# Nanobody variants against a Pseudomonas DUF2513 domain-containing protein

Target, a DUF2513 domain-containing protein from Pseudomonas: MQRRKELALRILVLIEDMDRGSGVDERNVSNNIGGSPAAFEVDIHYHLGLLASGGFLRVEMQPSTSVSIYHMTWAGHDLLDKLVKEVQ

Starting nanobody, numbered sequentially along the chain: EVQLVESGGGVVQPGGSLRLSCAASGFPISKSALYWYRQAAGIERELIARISGSGYIGYVDSVKGRFTISRDNSENTMYLQMNSLRAEDTGLYYCAKLGDEPGPNGELFIWGQGTLVTVSS

In silico complex, binder last:
Amino acid sequence: MQRRKELALRILVLIEDMDRGSGVDERNVSNNIGGSPAAFEVDIHYHLGLLASGGFLRVEMQPSTSVSIYHMTWAGHDLLDKLVKEVQ
Amino acid sequence: EVQLVESGGGVVQPGGSLRLSCAASGFPISKSALYWYRQAAGIERELIARISGSGYIGYVDSVKGRFTISRDNSENTMYLQMNSLRAEDTGLYYCAKLGDEPGPNGELFIWGQGTLVTVSS
């Protein structure tokens, strides 16, 4: 798996757009990010893990479904701002 | 087809005001992250303001307190109210949206054609 800045940006934008305080379900990220779905789903899961382990997202497991829920952190907003500034 | 069209640029004296419009088509503006960038001659485009689909608004320090981003969902249009304009605000102003797929050259954003703002005495 390779780290892709553009996919990290798409994930952060989508989580910021969708989170109303309860976080964003991993399935909603996969369903709403666009592009080719099968290979993209593996890359999405990998990047969610990178962003979470880096402190850019906080992960919780929803007890009723065992689904991962992602929350934007302060550092996640800062990374999003940095990545958007680098777009040309 | 997603399209963004900027308008409202013009010539204004220092201290003046302008309101830029970004008319969007092909997607609902109310649910999309949108951005304002500007480009002075000989310089890379720089982000100046953004609004998320959830309504989060961010500005770079150089425009905080002078510029206000907003949107009108009924018109499917984003706005940038620019007050207390300075000579350094002169440039070509673009609105942008994250594209659904990378462009032919790996481009991430869909850009409008830009609207020119000139601040001079």

Every structure and effect described here comes from a computational prediction of the interface, and none is measured.

## Lysine in place of Gly53

With lysine in place of Gly53 in CDR2, the nanobody is expected to be a weaker binder than the starting design, which is the first reference. The glycine backbone hydrogen-bonds to target Asp17, whereas the variant cannot be placed reliably. Lysine could complement the aspartate's charge, so the problem may be space or backbone shape.

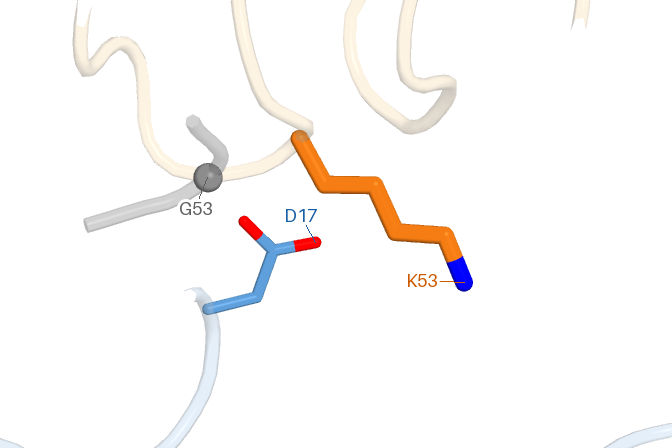
Lysine in place of Gly53 near target Asp17, with the old residue in gray, the new one in orange and the target's in blue. Throughout, dashed lines are the polar contacts of just the one model drawn; the text goes by what most predictions agree on, which may be fewer bonds.

## Aspartate in place of Ser52, tyrosine in place of Leu108

Aspartate in place of Ser52 (CDR2) and tyrosine in place of Leu108 (CDR3) together decrease predicted affinity sharply. In the reference, Ser52 rests against target Glu16 and Leu108 against target Glu6. The variant has no dependable binding mode; repulsion between acids and crowding by the ring are both plausible causes.

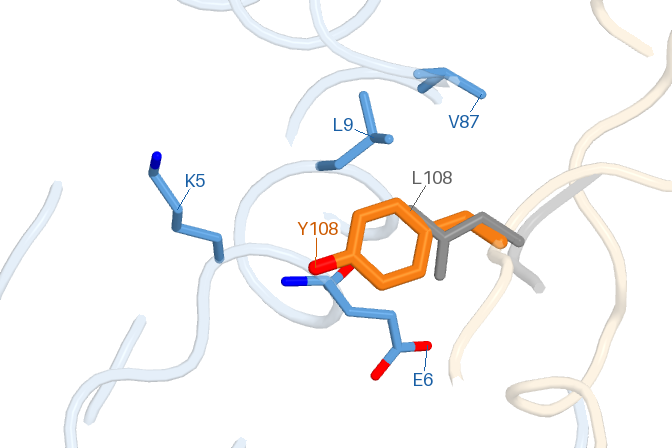
Tyrosine in place of Leu108, with target Lys5, Glu6, Leu9 and Val87.

## Tyrosine in place of Ser32, arginine in place of Ala33

The CDR1 variant with tyrosine in place of Ser32 and arginine in place of Ala33 comes out far behind in the prediction. Both original residues graze target Asp17, and Ala33 also brushes target Val13. The new contacts are uncertain, but two large side chains may not fit so near the target helix.

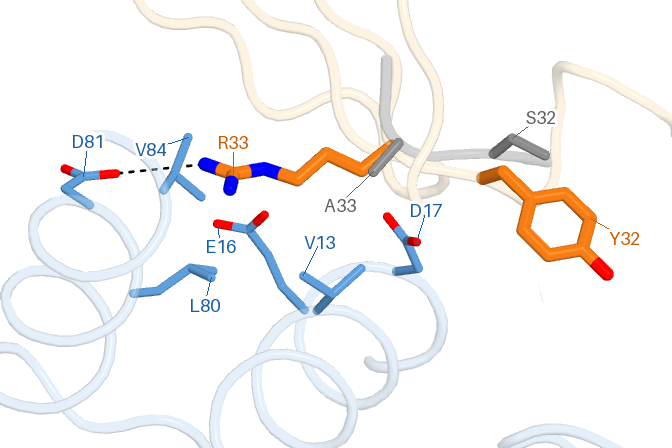
Tyrosine in place of Ser32 and arginine in place of Ala33, with target residues including Val13, Glu16 and Asp17.

## Serine in place of Tyr35

Serine in place of Tyr35 in CDR1 is expected to hurt badly. The tyrosine lies against target Val84, and without it the model finds no convincing complex. Serine is probably too short and polar to cover that hydrophobic side chain.

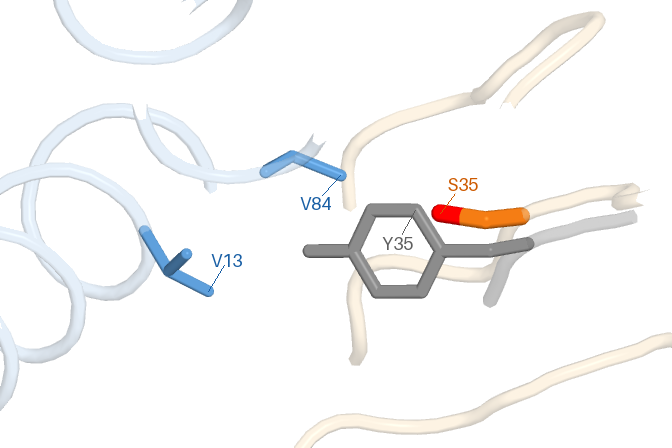
Serine in place of Tyr35, with target Val13 and Val84.

## Asparagine in place of Gly53

Predicted affinity falls steeply with asparagine in place of Gly53. The reference's backbone hydrogen bond to target Asp17 gives way to an uncertain arrangement. Asparagine tolerates some of the backbone angles that glycine favors, which hints that the side chain itself is the obstacle.

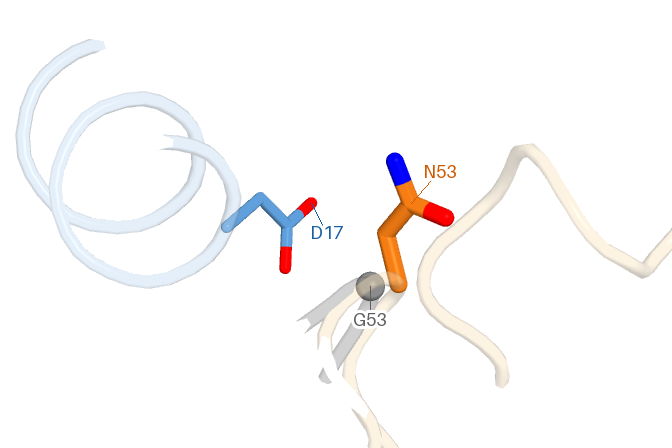
Asparagine in place of Gly53, beside target Asp17.

## Histidine in place of Gly53

Histidine in place of Gly53 is expected to reduce affinity greatly. The variant has no trustworthy placement, and its ring may prevent the close approach that lets this backbone bond to target Asp17.

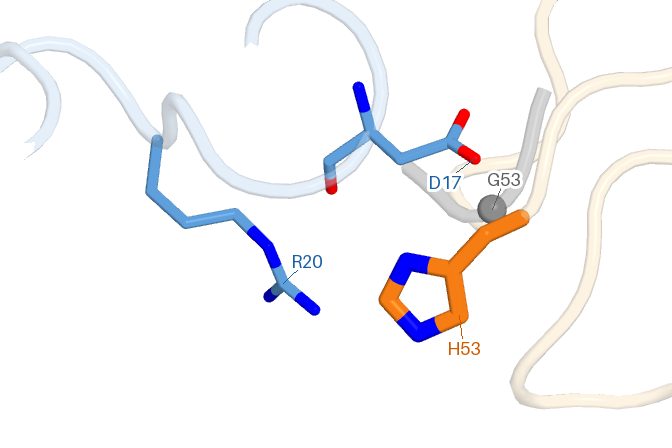
Histidine in place of Gly53, with target Asp17 and Arg20.

## Arginine in place of Gly53, glutamine in place of Leu98

Combining arginine in place of Gly53 with glutamine in place of Leu98 gives a much weaker predicted binder. In the reference, Leu98 of CDR3 sits against target Arg10 and Val13, where a polar amide would probably pack less well. The variant's contacts are unresolved, and losing the glycine at target Asp17 could also account for the drop.

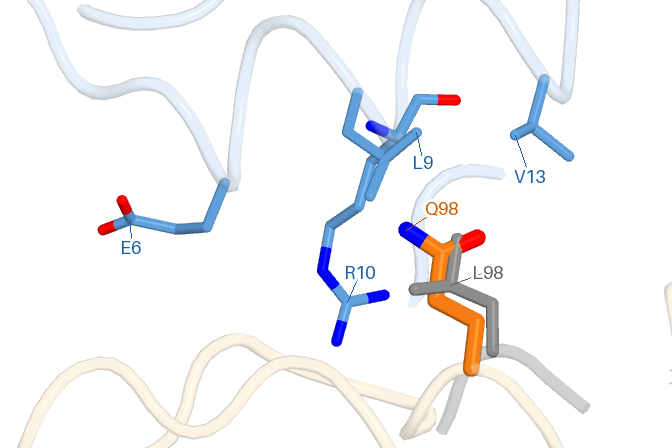
Glutamine in place of Leu98, with target Glu6, Leu9, Arg10 and Val13.

## Phenylalanine in place of Tyr35 and Arg50

With phenylalanine in place of both Tyr35 and Arg50, the design falls far behind in the prediction. Arg50 of CDR2 forms salt bridges with target Glu16 and Asp81, which phenylalanine cannot make, while position 35 keeps a ring that could still cover target Val84. The lost charge is the likelier cause, although the substitutions are not separated and the variant's geometry is unreliable.

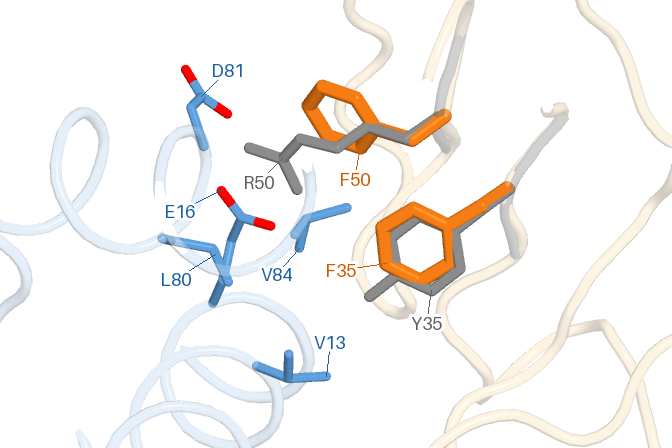
Phenylalanine in place of Tyr35 and Arg50, laid onto the reference pose, with target Val13, Glu16, Leu80, Asp81 and Val84.

## Lysine in place of Ala33

Lysine in place of Ala33 causes a large decrease in predicted affinity. Alanine makes only glancing contact with target Val13 and Asp17, and the lysine variant does not dock convincingly. Bulk seems to outweigh any attraction to the aspartate.

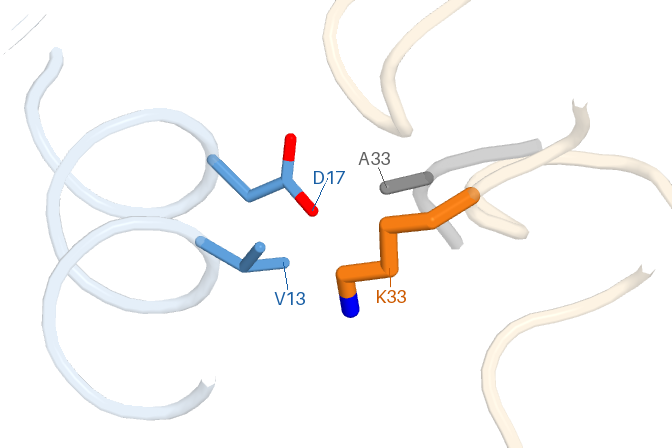
Lysine in place of Ala33, with target Val13 and Asp17.

## Asparagine in place of Gly53, lysine in place of Leu108

Asparagine in place of Gly53, paired with lysine in place of Leu108, is expected to hurt severely. Lysine could in principle pair with target Glu6, which the leucine touches, but no reliable complex emerges. The asparagine is very costly alone, so this says little about position 108.

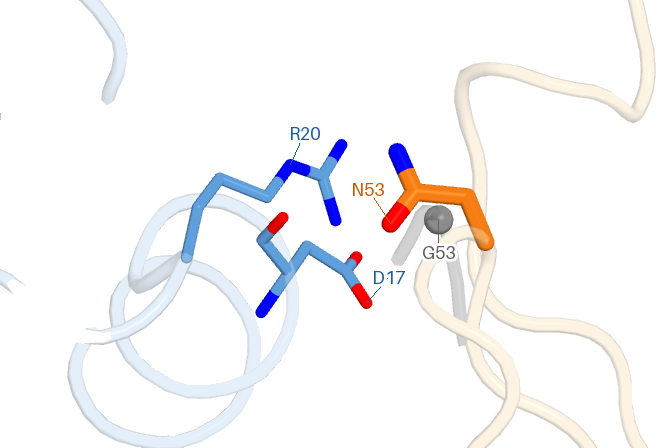
Asparagine in place of Gly53, with target Asp17 and Arg20.

## Valine in place of Ala33, aspartate in place of Gly53

A nanobody with valine in place of Ala33 and aspartate in place of Gly53 is expected to be a far weaker binder. Both positions adjoin target Asp17 in the reference. The new arrangement is uncertain, but the branched valine may crowd that residue and the added acid may repel it.

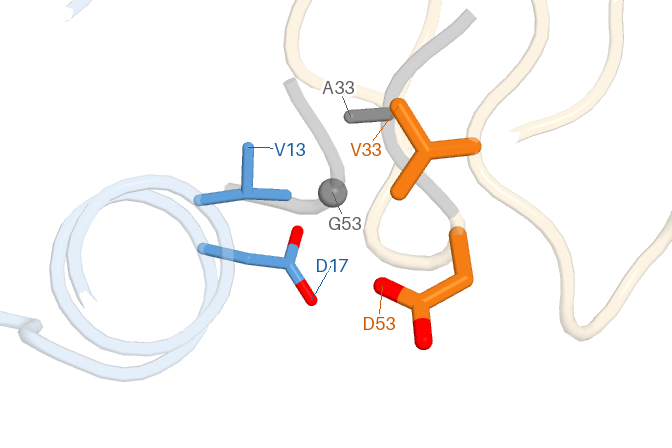
Valine in place of Ala33 and aspartate in place of Gly53, with target Val13 and Asp17.

## Asparagine in place of Ser32, serine in place of Ala33, methionine in place of Leu34

This variant has asparagine in place of Ser32, serine in place of Ala33 and methionine in place of Leu34, and its predicted affinity increases. Where alanine only brushes the target, Ser33 hydrogen-bonds to target Asp17 through both backbone and side chain. Binder position 32 still only grazes that aspartate, and position 34 has no lasting contact before or after.

A small hydrogen-bond donor suits a nearby carboxylate, so Ser33 is a plausible source of the gain, though it is not tested alone. All three substitutions enter the new reference.

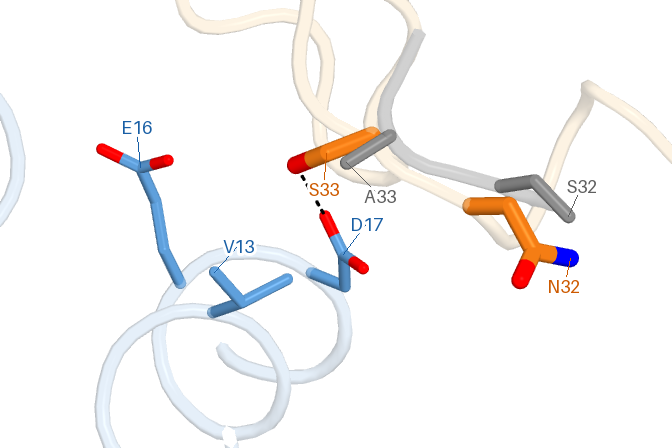
Asparagine in place of Ser32 and serine in place of Ala33, with target Val13, Glu16 and Asp17.

## Leucine in place of Met34

Leucine in place of Met34, a return to the starting residue, is expected to enhance affinity. Neither side chain steadily touches the target, so local contacts do not explain this, although framework Glu44 gains a hydrogen bond to target Gln88 elsewhere. The previous gain evidently does not need methionine. This variant becomes the reference, keeping the binder's Asn32 and Ser33.

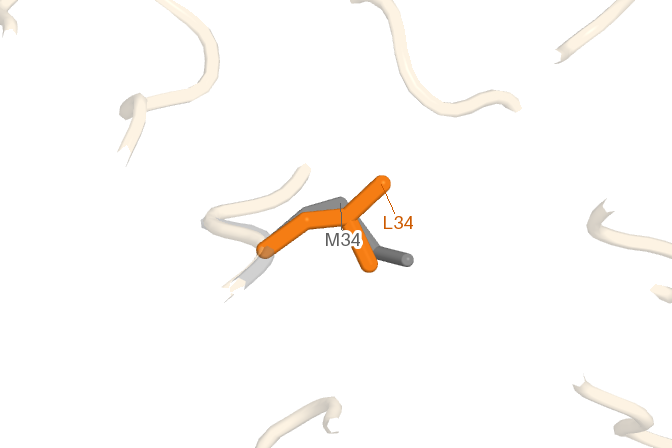
Leucine in place of Met34, with no target residue near enough to draw.

## Aspartate in place of Ser33

Aspartate in place of Ser33 comes out far behind the reference in the prediction. The position loses its hydrogen bonds to target Asp17 and leans on target Val13 instead, probably because the two carboxylates repel.

The whole nanobody shifts. Its Tyr37 gains contact with target Val87 and its Ser52 bonds to target Asp17, but its Lys97 moves near the like-charged target Arg10. It also loses the Arg50 salt bridge to target Asp81, the Glu44 bond to target Gln88 and the Leu47 contact with target Lys85.

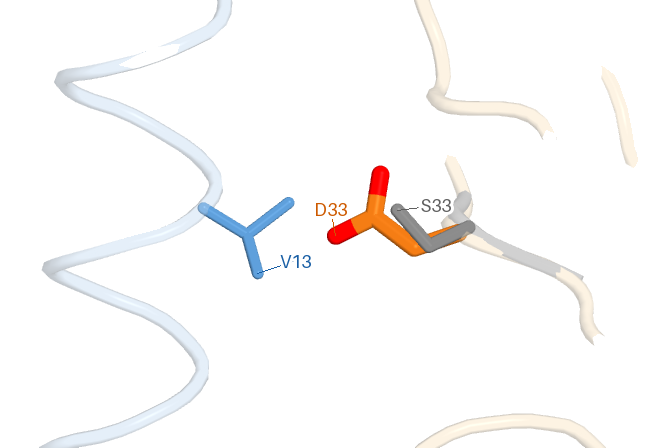
Aspartate in place of Ser33 near target Val13, with the reference binder laid onto the new pose.

## Alanine in place of Ser52, glutamine in place of Asp100

Together, alanine in place of Ser52 and glutamine in place of Asp100 are expected to help. Ala52 rests on target Glu16 as the serine does. In CDR3, Asp100 only skims target Arg10 and Ile33, whereas the longer, neutral Gln100 settles against Gly34 in a target loop. The binder's Gly53 also gains a backbone hydrogen bond to target Arg20. Either substitution could be responsible, and both pass into the new reference.

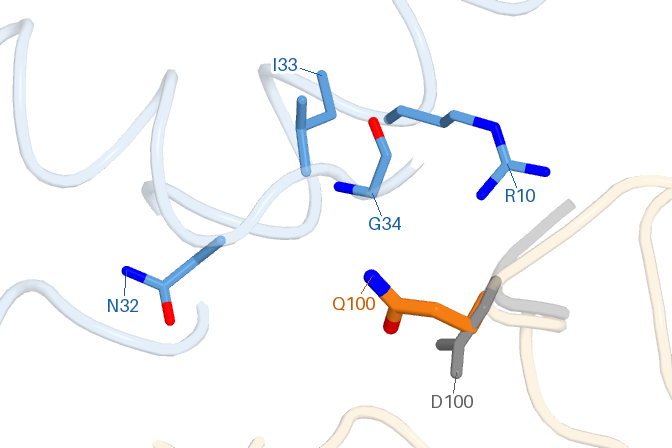
Glutamine in place of Asp100, with target Arg10, Asn32, Ile33 and Gly34.

## Arginine in place of Ala52

Predicted affinity decreases markedly with arginine in place of Ala52. Alanine fits against target Glu16, while the arginine variant has no well-defined placement. There appears to be too little room for a long side chain, even one of complementary charge.

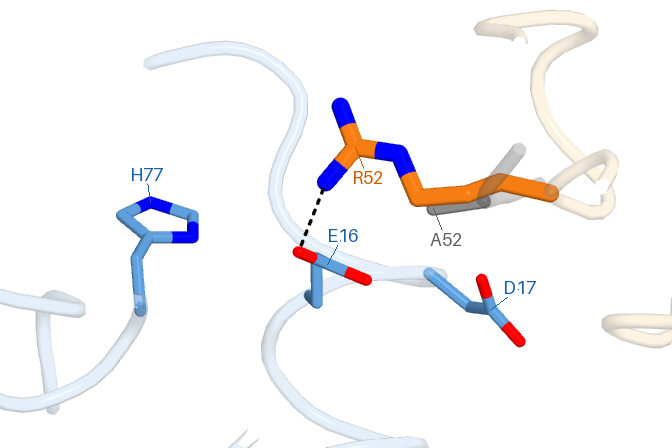
Arginine in place of Ala52, with target Glu16, Asp17 and His77.

## Leucine in place of Gly53, glutamate in place of Phe109

Leucine in place of Gly53 with glutamate in place of Phe109 is expected to reduce affinity drastically. In the reference, the Gly53 backbone bonds to target Asp17 and Arg20, and Phe109 of CDR3 covers target Val87. The variant's contacts cannot be assigned, but crowding in CDR2 and a charge against the valine may both contribute.

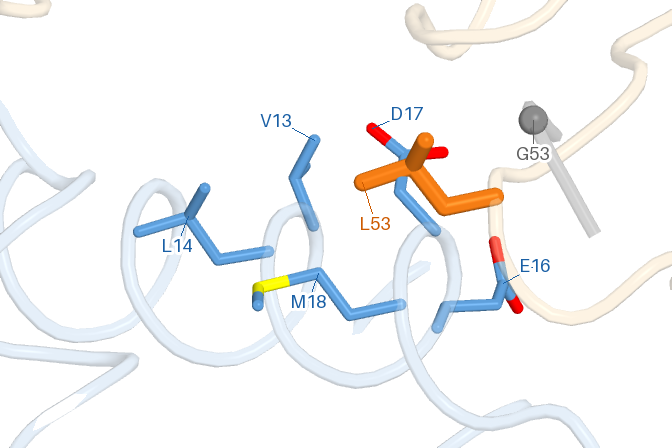
Leucine in place of Gly53, laid onto the reference pose, with target Val13, Leu14, Glu16, Asp17 and Met18.

## The best design and what the predictions favor

The best design has asparagine in place of Ser32, serine in place of Ala33, alanine in place of Ser52 and glutamine in place of Asp100. It is expected to be a much stronger binder than the start, and its interface is modelled with confidence.

Its sequence: EVQLVESGGGVVQPGGSLRLSCAASGFPISKNSLYWYRQAAGIERELIARIAGSGYIGYVDSVKGRFTISRDNSENTMYLQMNSLRAEDTGLYYCAKLGQEPGPNGELFIWGQGTLVTVSS

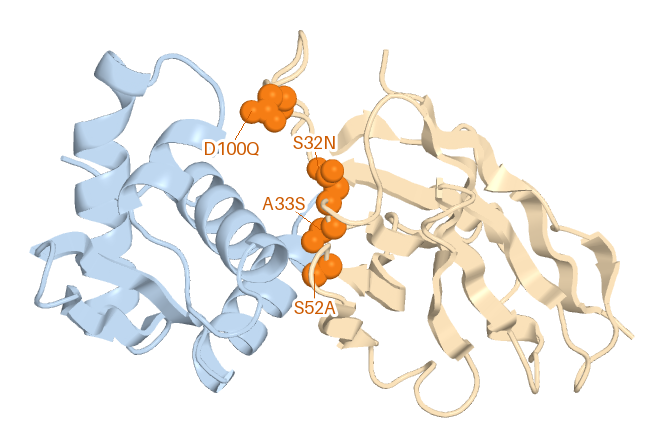
The final complex, with the target in pale blue, the binder in pale orange and side chains that differ from the start as orange spheres.

The predictions favor small binder residues around target Glu16 and Asp17: a hydrogen-bonding serine at 33, a compact residue such as alanine at 52, and glycine at 53. The binder's Ser54 and Tyr56 add contacts to the same patch, and a positive Arg50 bridges target Glu16 and Asp81.

Nonpolar target surface is matched by aromatic or aliphatic binder residues, with Tyr35 and Leu47 on target Val84, Leu98 on target Val13 and Phe109 on target Val87. Of these, only Tyr35 is tested alone. At the edges, a neutral Gln100 reaches target Gly34, and framework Tyr37 and Arg45 hydrogen-bond to target Val84 and Gln88, respectively.

The predictions disfavor every replacement tried for Gly53, long side chains at 33 or 52, an acid at 33 and a small polar residue at 35. Although target Glu16 and Asp17 are acidic, adding positive charge beside them lowers predicted affinity in each case tried, which suggests that close fit matters more there than extra charge.